# Side-chain changes in a minibinder against an ASCH domain-containing protein

The surface covered by the binder on this ASCH domain-containing protein combined nonpolar patches with charged side chains and exposed backbone. The 90-residue minibinder met it mainly through its second and fourth helices and its C-terminal tail.

Target sequence: MQKIMFDDRYGLTQAVIDGRKTVTRRTELEDDANYVARHWNQIYHPQHCYYRDARGLCQLVNRQTDKVFVPRYKLGEIVAVAQSYRDAGYECLPYRDTDEYVYLKRDGVVIPDLSVAAAGVTNKMFASAKQMPYRVWITGIRIERLQDISDEDCLREGVCYLPEIDRYYFERKDKEQGFYFNSPREAFAALIDKVSGKGTWNSNPFVVVYEFEVMQ

Starting binder sequence: MSEEEEVERILREAGVRVLDELYDAFQDFRSEVLGPRPASLSSEEDKRLAREKAAEWLKENGKDESEVERTAEILLAMYIYQRKNFGSVI

The two are predicted to dock like this:
């Protein structure tokens, strides 16, 4: 089972867990990823592409050239939401005379015969997918330019609406009061530059858009 | 030794405490230093440039000069590991 990672600094993991975030835009980059993305309108026009199930793989295929892009996550795939064992609600106990492994305990019960990497206690990169309490079911895959995001999708990405002042924002883990924005797109543009780096919004890259539903 | 084996070796030798201490710095490194167009780290030139950027960033953030090179190596290993196992993060 694969894992999917969201940025905890801006409340995105919690937004997924709460069912508020149901879409994520990814710059799934390999050595040639920017070349593929740059030529997407020429090669992989949405009207000229189709999904092909080839031996259990969902593939986006250009009808004219047969060139293939394989997304990291597949349509219908169940993917674990990455959390550290501590954030997932586990208590971690010493495993024998080593600091490389721990036992997991939850609800007063030690999980029998299971040791996991100790690095996963605080670092979700090293937490086992099998032990994650939340998963997402991939329900849709799209390719879009980043700036073509709709207002609805900005909210589905985790942008929050404050009705009292008719403004939009994104959460911050340990910051002073956040900025308020006049539109969901302005809030998302600021958010994605924080998550993916300054200049992301203005570069307007092609992104893979995964639609998903959280499950437990 | 494959890149995967080398990355895993670097992370194991760093140890649990160091990886925990570096996790917040790693998140900032990924977004502030590597930026929106993650360079392919498959070429030695791209790795060299990324190490240089990491070293400069660590010095600007007050990391002791004697630790800069090792810390940059660990941050890059964490990035390569994340890219391979998770792709991008949003």
């Amino acid at each position: 089972m694969q894992k999917i990672m969201f940025d905890d600094r801006y409340g995105l993991t919690q937004a997924v867990i709460d069912g508020r975030k149901t879409v994520t835009r990814r710059t799934e980059l390999e050595d040639d990823a920017n070349y593929v993305a740059r030529h997407w309108n020429q090669i992989y026009h949405p009207q000229h592409c189709y999904y092909r199930d080839a031996r259990g793989l969902c593939q986006l295929v250009n009808r004219q050239t047969d060139k293939v892009f394989v997304p990291r996550y597949k349509l219908g795939e169940i993917v674990a939401v990455a959390q550290s064992y501590r954030d997932a609600g586990y208590e971690c106990l010493p495993y024998r005379d080593t600091d490389e492994y721990v036992y997991l305990k939850r609800d007063g019960v030690v999980i029998p015969d299971l040791s996991v990497a100790a690095a996963g206690v605080t670092n979700k990169m090293f937490a086992s997918a099998k032990q994650m309490p939340y998963r997402v079911w991939i329900t849709g895959i799209r390719i879009e330019r980043l700036q073509d995001i709709s207002d609805e999708d900005c909210l589905r990405e985790g942008v929050c609406y404050l009705p009292e002042i008719d403004r939009y924002y994104f959460e911050r883990k340990d910051k002073e009061q956040g900025f308020y924005f006049n539109s969901p797109r302005e809030a998302f543009a600021a958010l994605i530059d924080k998550v993916s780096g300054k200049g992301t919004w203005n570069s307007n890259p092609f992104v893979v858009v995964y639609e998903f539903e959280v499950m437990q | 030794m494959s890149e995967e084996e080398e990355v895993e070796r670097i992370l194991r030798e760093a140890g649990v405490r160091v990886l925990d201490e570096l996790y917040d710095a790693f998140q900032d490194f990924r977004s502030e230093v590597l930026g929106p167009r993650p360079a392919s780290l498959s070429s030695e030139e791209d790795k060299r440039l990324a190490r240089e950027k990491a070293a400069e960033w660590l010095k600007e953030n007050g990391k002791d000069e004697s630790e800069v090179e090792r810390t940059a190596e660990i941050l890059l290993a964490m990035y390569i590991y994340q890219r391979k196992n998770f792709g991008s993060v949003i």

All structures and effects on binding described here came from computational prediction, not from laboratory tests. Each variant was made from, and compared with, the best design at that point, called the working design. Changes always refer to binder residues.

## Helices 2 and 4

The first variant combined D20N in helix 2 with Y81E in helix 4, and the predicted verdict was strongly destabilizing for binding. Binder N20 kept the aspartate's hydrogen bond to target T122 but not its packing there. Binder Y81 had rested against target M125 and F126, whereas glutamate only grazed F126. Placing a charge where a ring had covered nonpolar side chains was a plausible cause. The salt bridge from binder R30 to target D7 also disappeared.

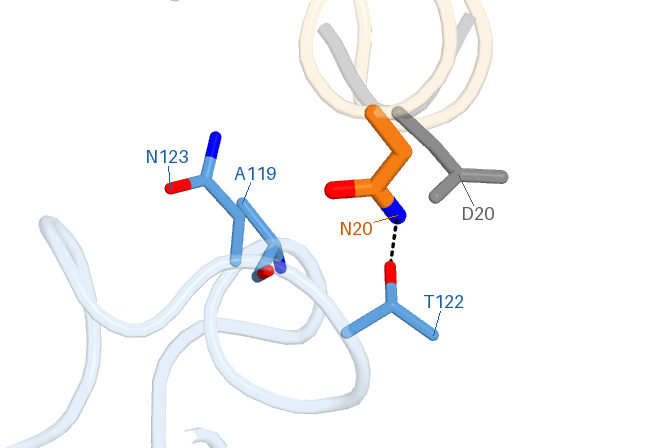
D20N beside target A119, T122 and N123, with the old side chain in gray, the new one in orange and target residues in blue. Throughout, dashed lines are the polar contacts of just the one model drawn; only those that persist from model to model count as bonds in the text.

According to the model, V16T with Q27K, both in helix 2, likely diminished binding. Threonine met target A118 and A119 as valine had, but brought a hydroxyl to a nonpolar spot. Binder K27 still lay against target R9 and came close to target K173, so repulsion between positive charges may have contributed.

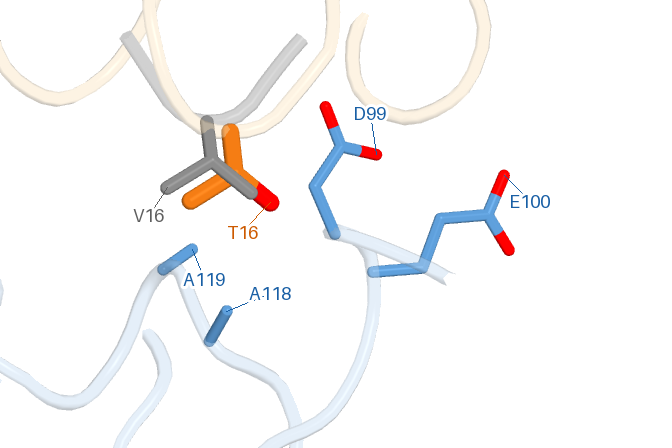
V16T with target D99, E100, A118 and A119.

For S31Q in helix 2 with R83W in helix 4, the short answer was likely no change in binding. Binder residue 31 traded a hydrogen bond to target R9 for one to target D7. Binder residue 83 bonded to target R72 through its backbone, which may explain why so different a side chain was tolerated. The starting sequence remained the working design.

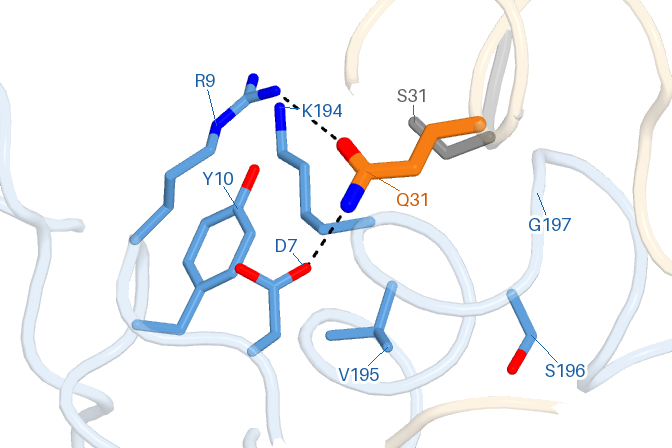
S31Q with target D7, R9, Y10 and K194 to G197.

In the variant with L19A in helix 2 and F86W in helix 4, the predicted interaction was greatly weakened. Alanine no longer reached target F126 as leucine had, and binder V16 lost its hold on target A118 and A119. Tryptophan retained the phenylalanine's packing against target K3, M5 and M125, but not its backbone hydrogen bond to target Y73. Both the smaller and the larger side chain could have spoiled the fit.

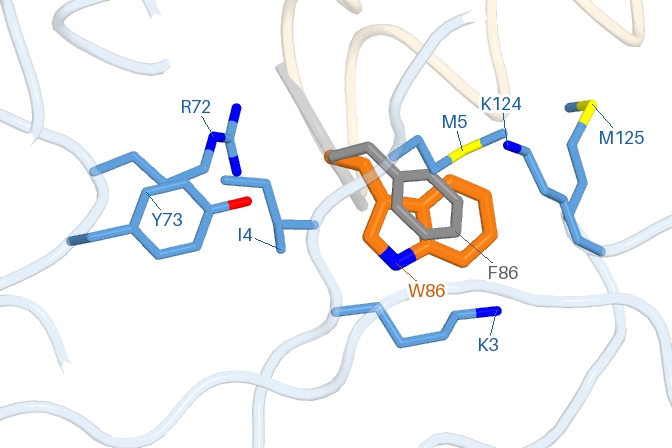
F86W with target K3, I4, M5, R72, Y73, K124 and M125.

Carrying L19M and F86K, the binder was predicted to be far weaker than the working design. The model could not place it on the target with confidence, so contacts offered no explanation. On general grounds, a charged lysine was a poor substitute for a ring lying against methionines.

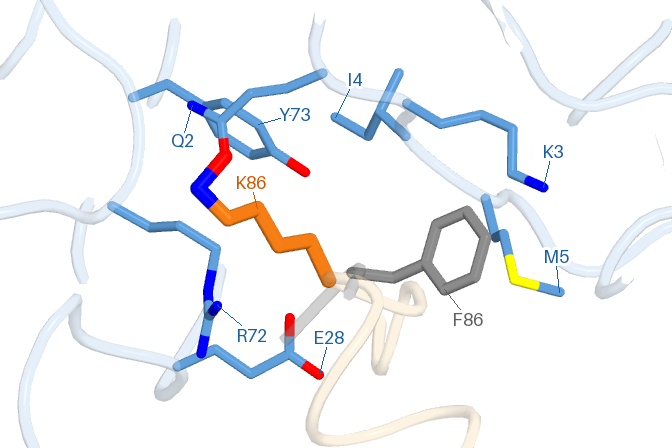
F86K with target Q2 to M5, E28, R72 and Y73.

The next variant paired V16A with S31T, and the predicted verdict was stabilizing for binding. Alanine was enough to maintain contact with target A118 and A119. Threonine kept the serine's hydrogen bond to target R9 and, with its extra methyl group, also packed against target V195. Binder R30 gained a hydrogen bond to the V195 backbone. A closer fit at either site could have accounted for the gain, and this variant became the working design.

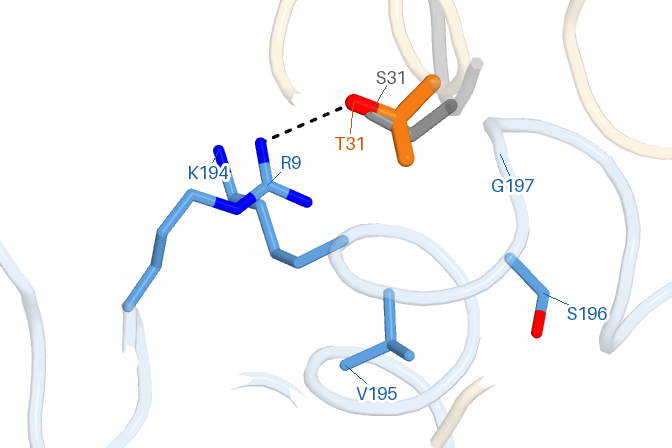
S31T with target R9 and K194 to G197.

The model indicated that Q82V with F86A, both in helix 4, likely reduced binding. Binder residue 82 switched from target M5 to M125. Alanine at 86 still touched both methionines but lost target K3, and presumably covered much less of this patch than the ring had. Binder Q27 and T31 also lost their contacts with target R9.

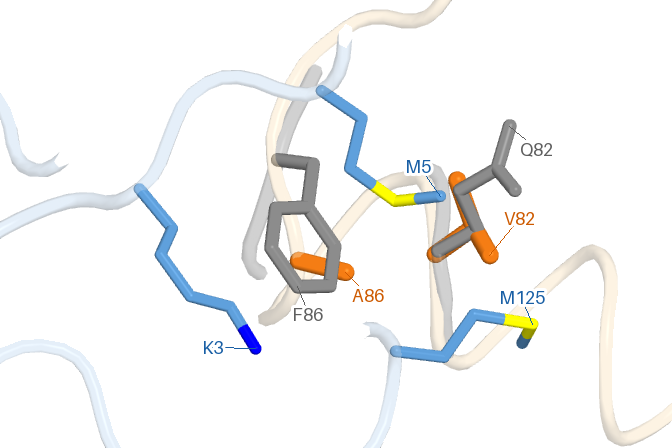
F86A and Q82V with target K3, M5 and M125, the old binder laid onto the new pose.

## Helix 2 and the C-terminal tail

In brief, A16W with the tail change V89K likely meant worse binding. Tryptophan kept the contacts with target A118 and A119 and added a hydrogen bond to the backbone of target D99, which also formed a salt bridge with binder R17. However, binder V89 had nestled against target M5, F6 and D7, and lysine left that site for target R26. The lost nonpolar packing may have outweighed the new polar contacts.

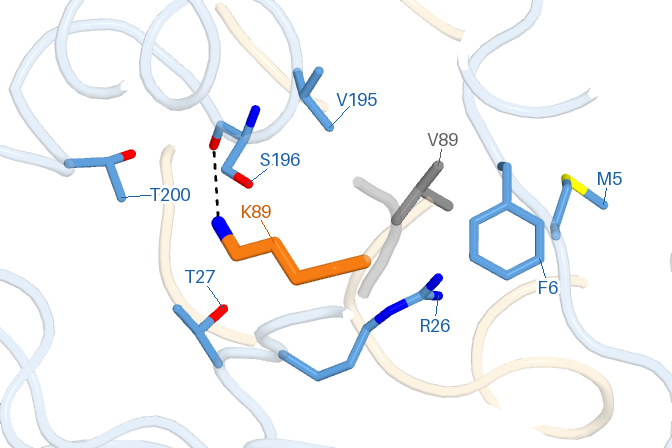
V89K with target M5, F6, R26, T27, V195, S196 and T200.

In the D20N and Y23D variant, the modelled interaction was strengthened. Binder D20 had hydrogen-bonded to target T122 and the N123 backbone. Asparagine kept these bonds and added others to the backbone of target A118 and T122, consistent with an amide donating to carbonyls as a carboxylate cannot. Binder D23 touched only target N123, whereas tyrosine had also reached K124 and M125, so position 20 seemed the likelier source of the gain. This became the working design. It also pointed to Y81E as the main liability in the first variant, although the backgrounds differed.

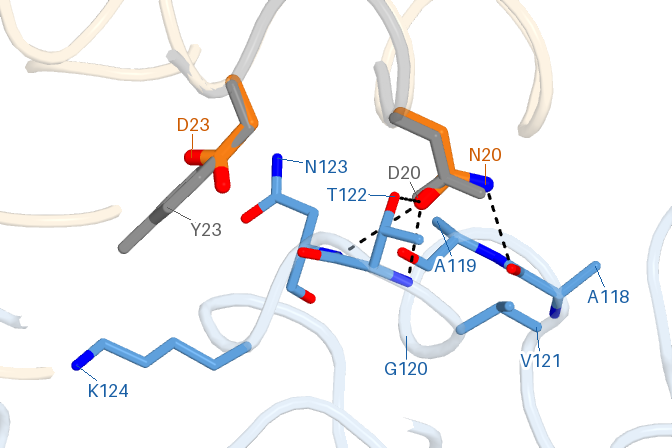
D20N and Y23D with target A118 to K124.

With D23F and the tail change S88D, the binder was predicted to be stronger than the working design. Phenylalanine restored packing against target K124 and M125. Binder D88 preserved the serine's hydrogen bonds to target R26 and the T27 backbone, while adding a further hydrogen bond and packing at T27. Binder D28 also gained a salt bridge to target K173. Either change could have helped, and both were carried forward.

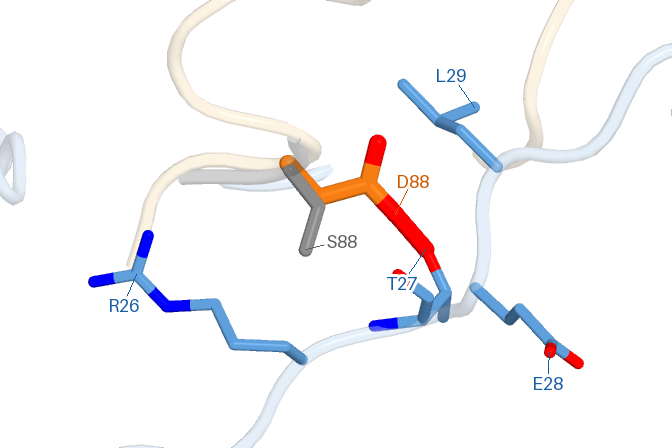
S88D with target R26, T27, E28 and L29.

## The target's nonpolar patches and their edges

For F86R with the adjacent loop change G87Y, the predicted verdict was strongly destabilizing. Arginine gave up the ring's packing against target K3, M5 and M125 and only brushed nearby residues. Tyrosine reached target K3, but the binder shifted and lost the bond from its R83 to target R72. A positive charge near target K3 and R72, or the loss of glycine's flexibility, may have unseated this end of the helix.

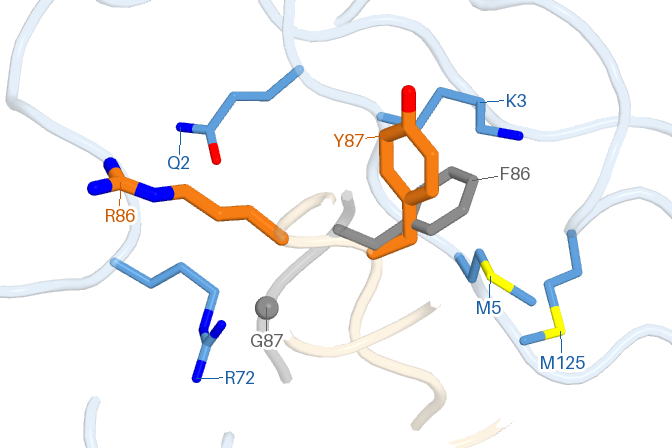
F86R and G87Y with target Q2, K3, M5, R72 and M125, the old binder laid onto the new pose.

By the model's account, L19S with F23Y likely diminished binding sharply. Binder L19 had packed against target A119 and F126 and made a backbone hydrogen bond to target N123, and the small, polar serine did none of this. Tyrosine at 23 retained only target M125, while binder A16 and N20 lost contact with target A118. Because tyrosine had occupied position 23 in earlier working designs, serine was the stronger suspect.

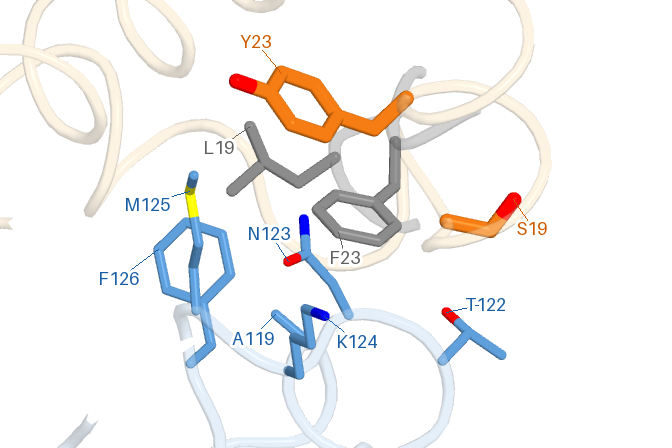
F23Y and L19S with target A119 and T122 to F126.

The short version for L19Y with Q82I was likely much worse binding. Tyrosine left target A119 and F126 for N123, K124 and M125, and the binder moved, loosening the contacts of its A16 and N20. Binder I82 added target M125 to the glutamine's contact with M5. The shift suggested that the ring did not fit the space leucine had filled.

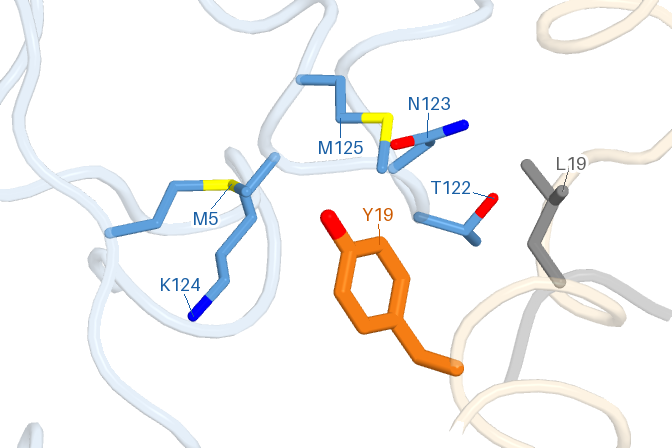
L19Y with target M5 and T122 to M125, the old binder laid onto the new pose.

In the variant with L19T and the terminal change I90E, the predicted interaction was weakened. Threonine kept the backbone bond to target N123 but lost the packing against A119 and F126. Glutamate still lay against target R25, I192 and V195, and gained a salt bridge to target K21 and hydrogen bonds to target D7, T24 and R25. It also brought a negative charge into partly nonpolar surroundings near target E157, which may have offset those gains.

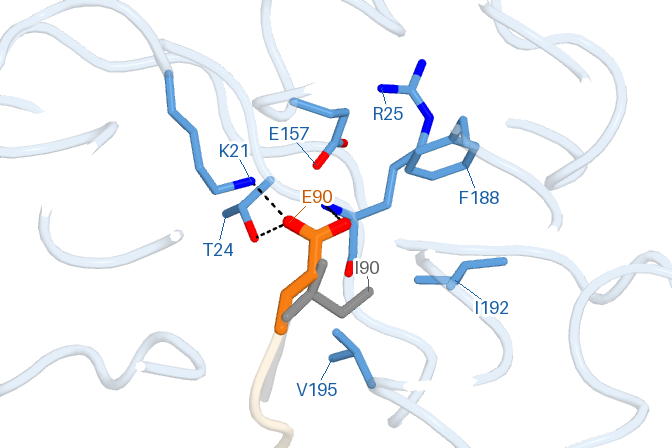
I90E with target K21, T24, R25, E157, F188, I192 and V195.

Carrying R83V and N85I in helix 4, the binder was predicted to be about as strong as the working design, which was retained. The backbone hydrogen bond to target R72 passed from binder residue 83 to 85. Binder F86 gained packing against target I4 and A82, while binder D88 lost bonds to target R26 and T27, and these differences may have balanced out.

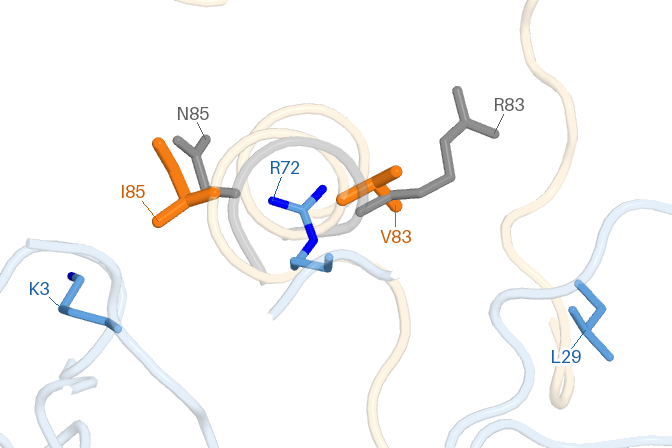
R83V and N85I with target K3, L29 and R72.

For L19H with F86I, the predicted verdict was strongly destabilizing for binding. Both new residues kept their predecessors' partners, and binder I86 added a backbone bond to target Y73. Elsewhere, binder Q27 lost its backbone bond to target R9, and binder D28 its salt bridge to target K173. The contacts did not readily explain so large a drop, although histidine's polarity and isoleucine's different shape may have mattered.

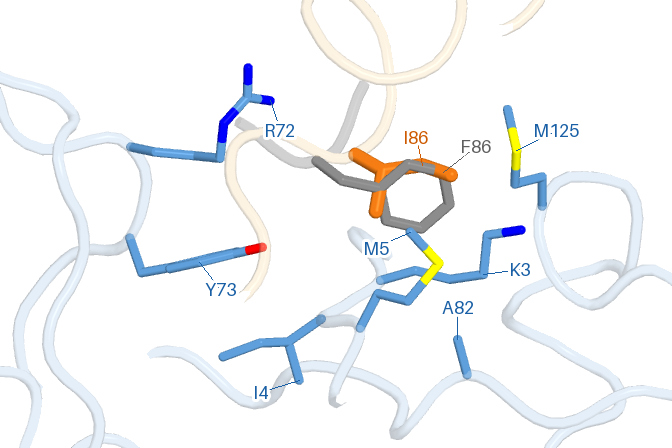
F86I with target K3, I4, M5, R72, Y73, A82 and M125.

## The interface as a whole

The best design overall came from the D23F and S88D variant and differed from the start by V16A, D20N, Y23F, S31T and S88D. It was predicted to bind far better than the starting design, and its interface was modelled with confidence.

Final binder sequence: MSEEEEVERILREAGARVLNELFDAFQDFRTEVLGPRPASLSSEEDKRLAREKAAEWLKENGKDESEVERTAEILLAMYIYQRKNFGDVI

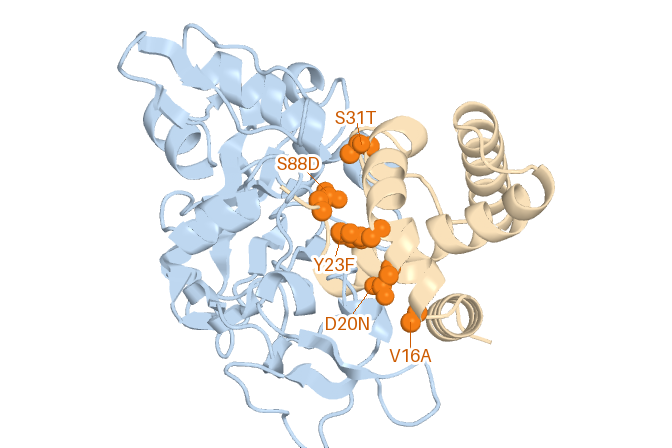
The final complex, with the target in pale blue, the binder in pale orange and side chains that differ from the start as orange spheres.

The predictions favored well-fitted nonpolar side chains over target M5, A119, M125 and F126, supplied by binder L19, F23, Y81 and F86, with V89 and I90 seating the tail. Every variant that replaced L19 or F86 fared worse, even with another nonpolar residue, although each carried a second change. Around this core, the favored binder residues were a small alanine at 16, an asparagine at 20 to bond with exposed target backbone, threonine at 31, and aspartate at 88 beside target T27. Binder D28 paired with target R9 and K173, while positions 83 and 85 appeared tolerant of different side chains.

The predictions argued against charged residues at binder positions 81, 86, 89 and 90, a positive charge at 27, and smaller, bulkier or more polar replacements for L19. They tended to favor new hydrogen bonds when the nonpolar packing of L19, Y81, F86 and the tail stayed in place.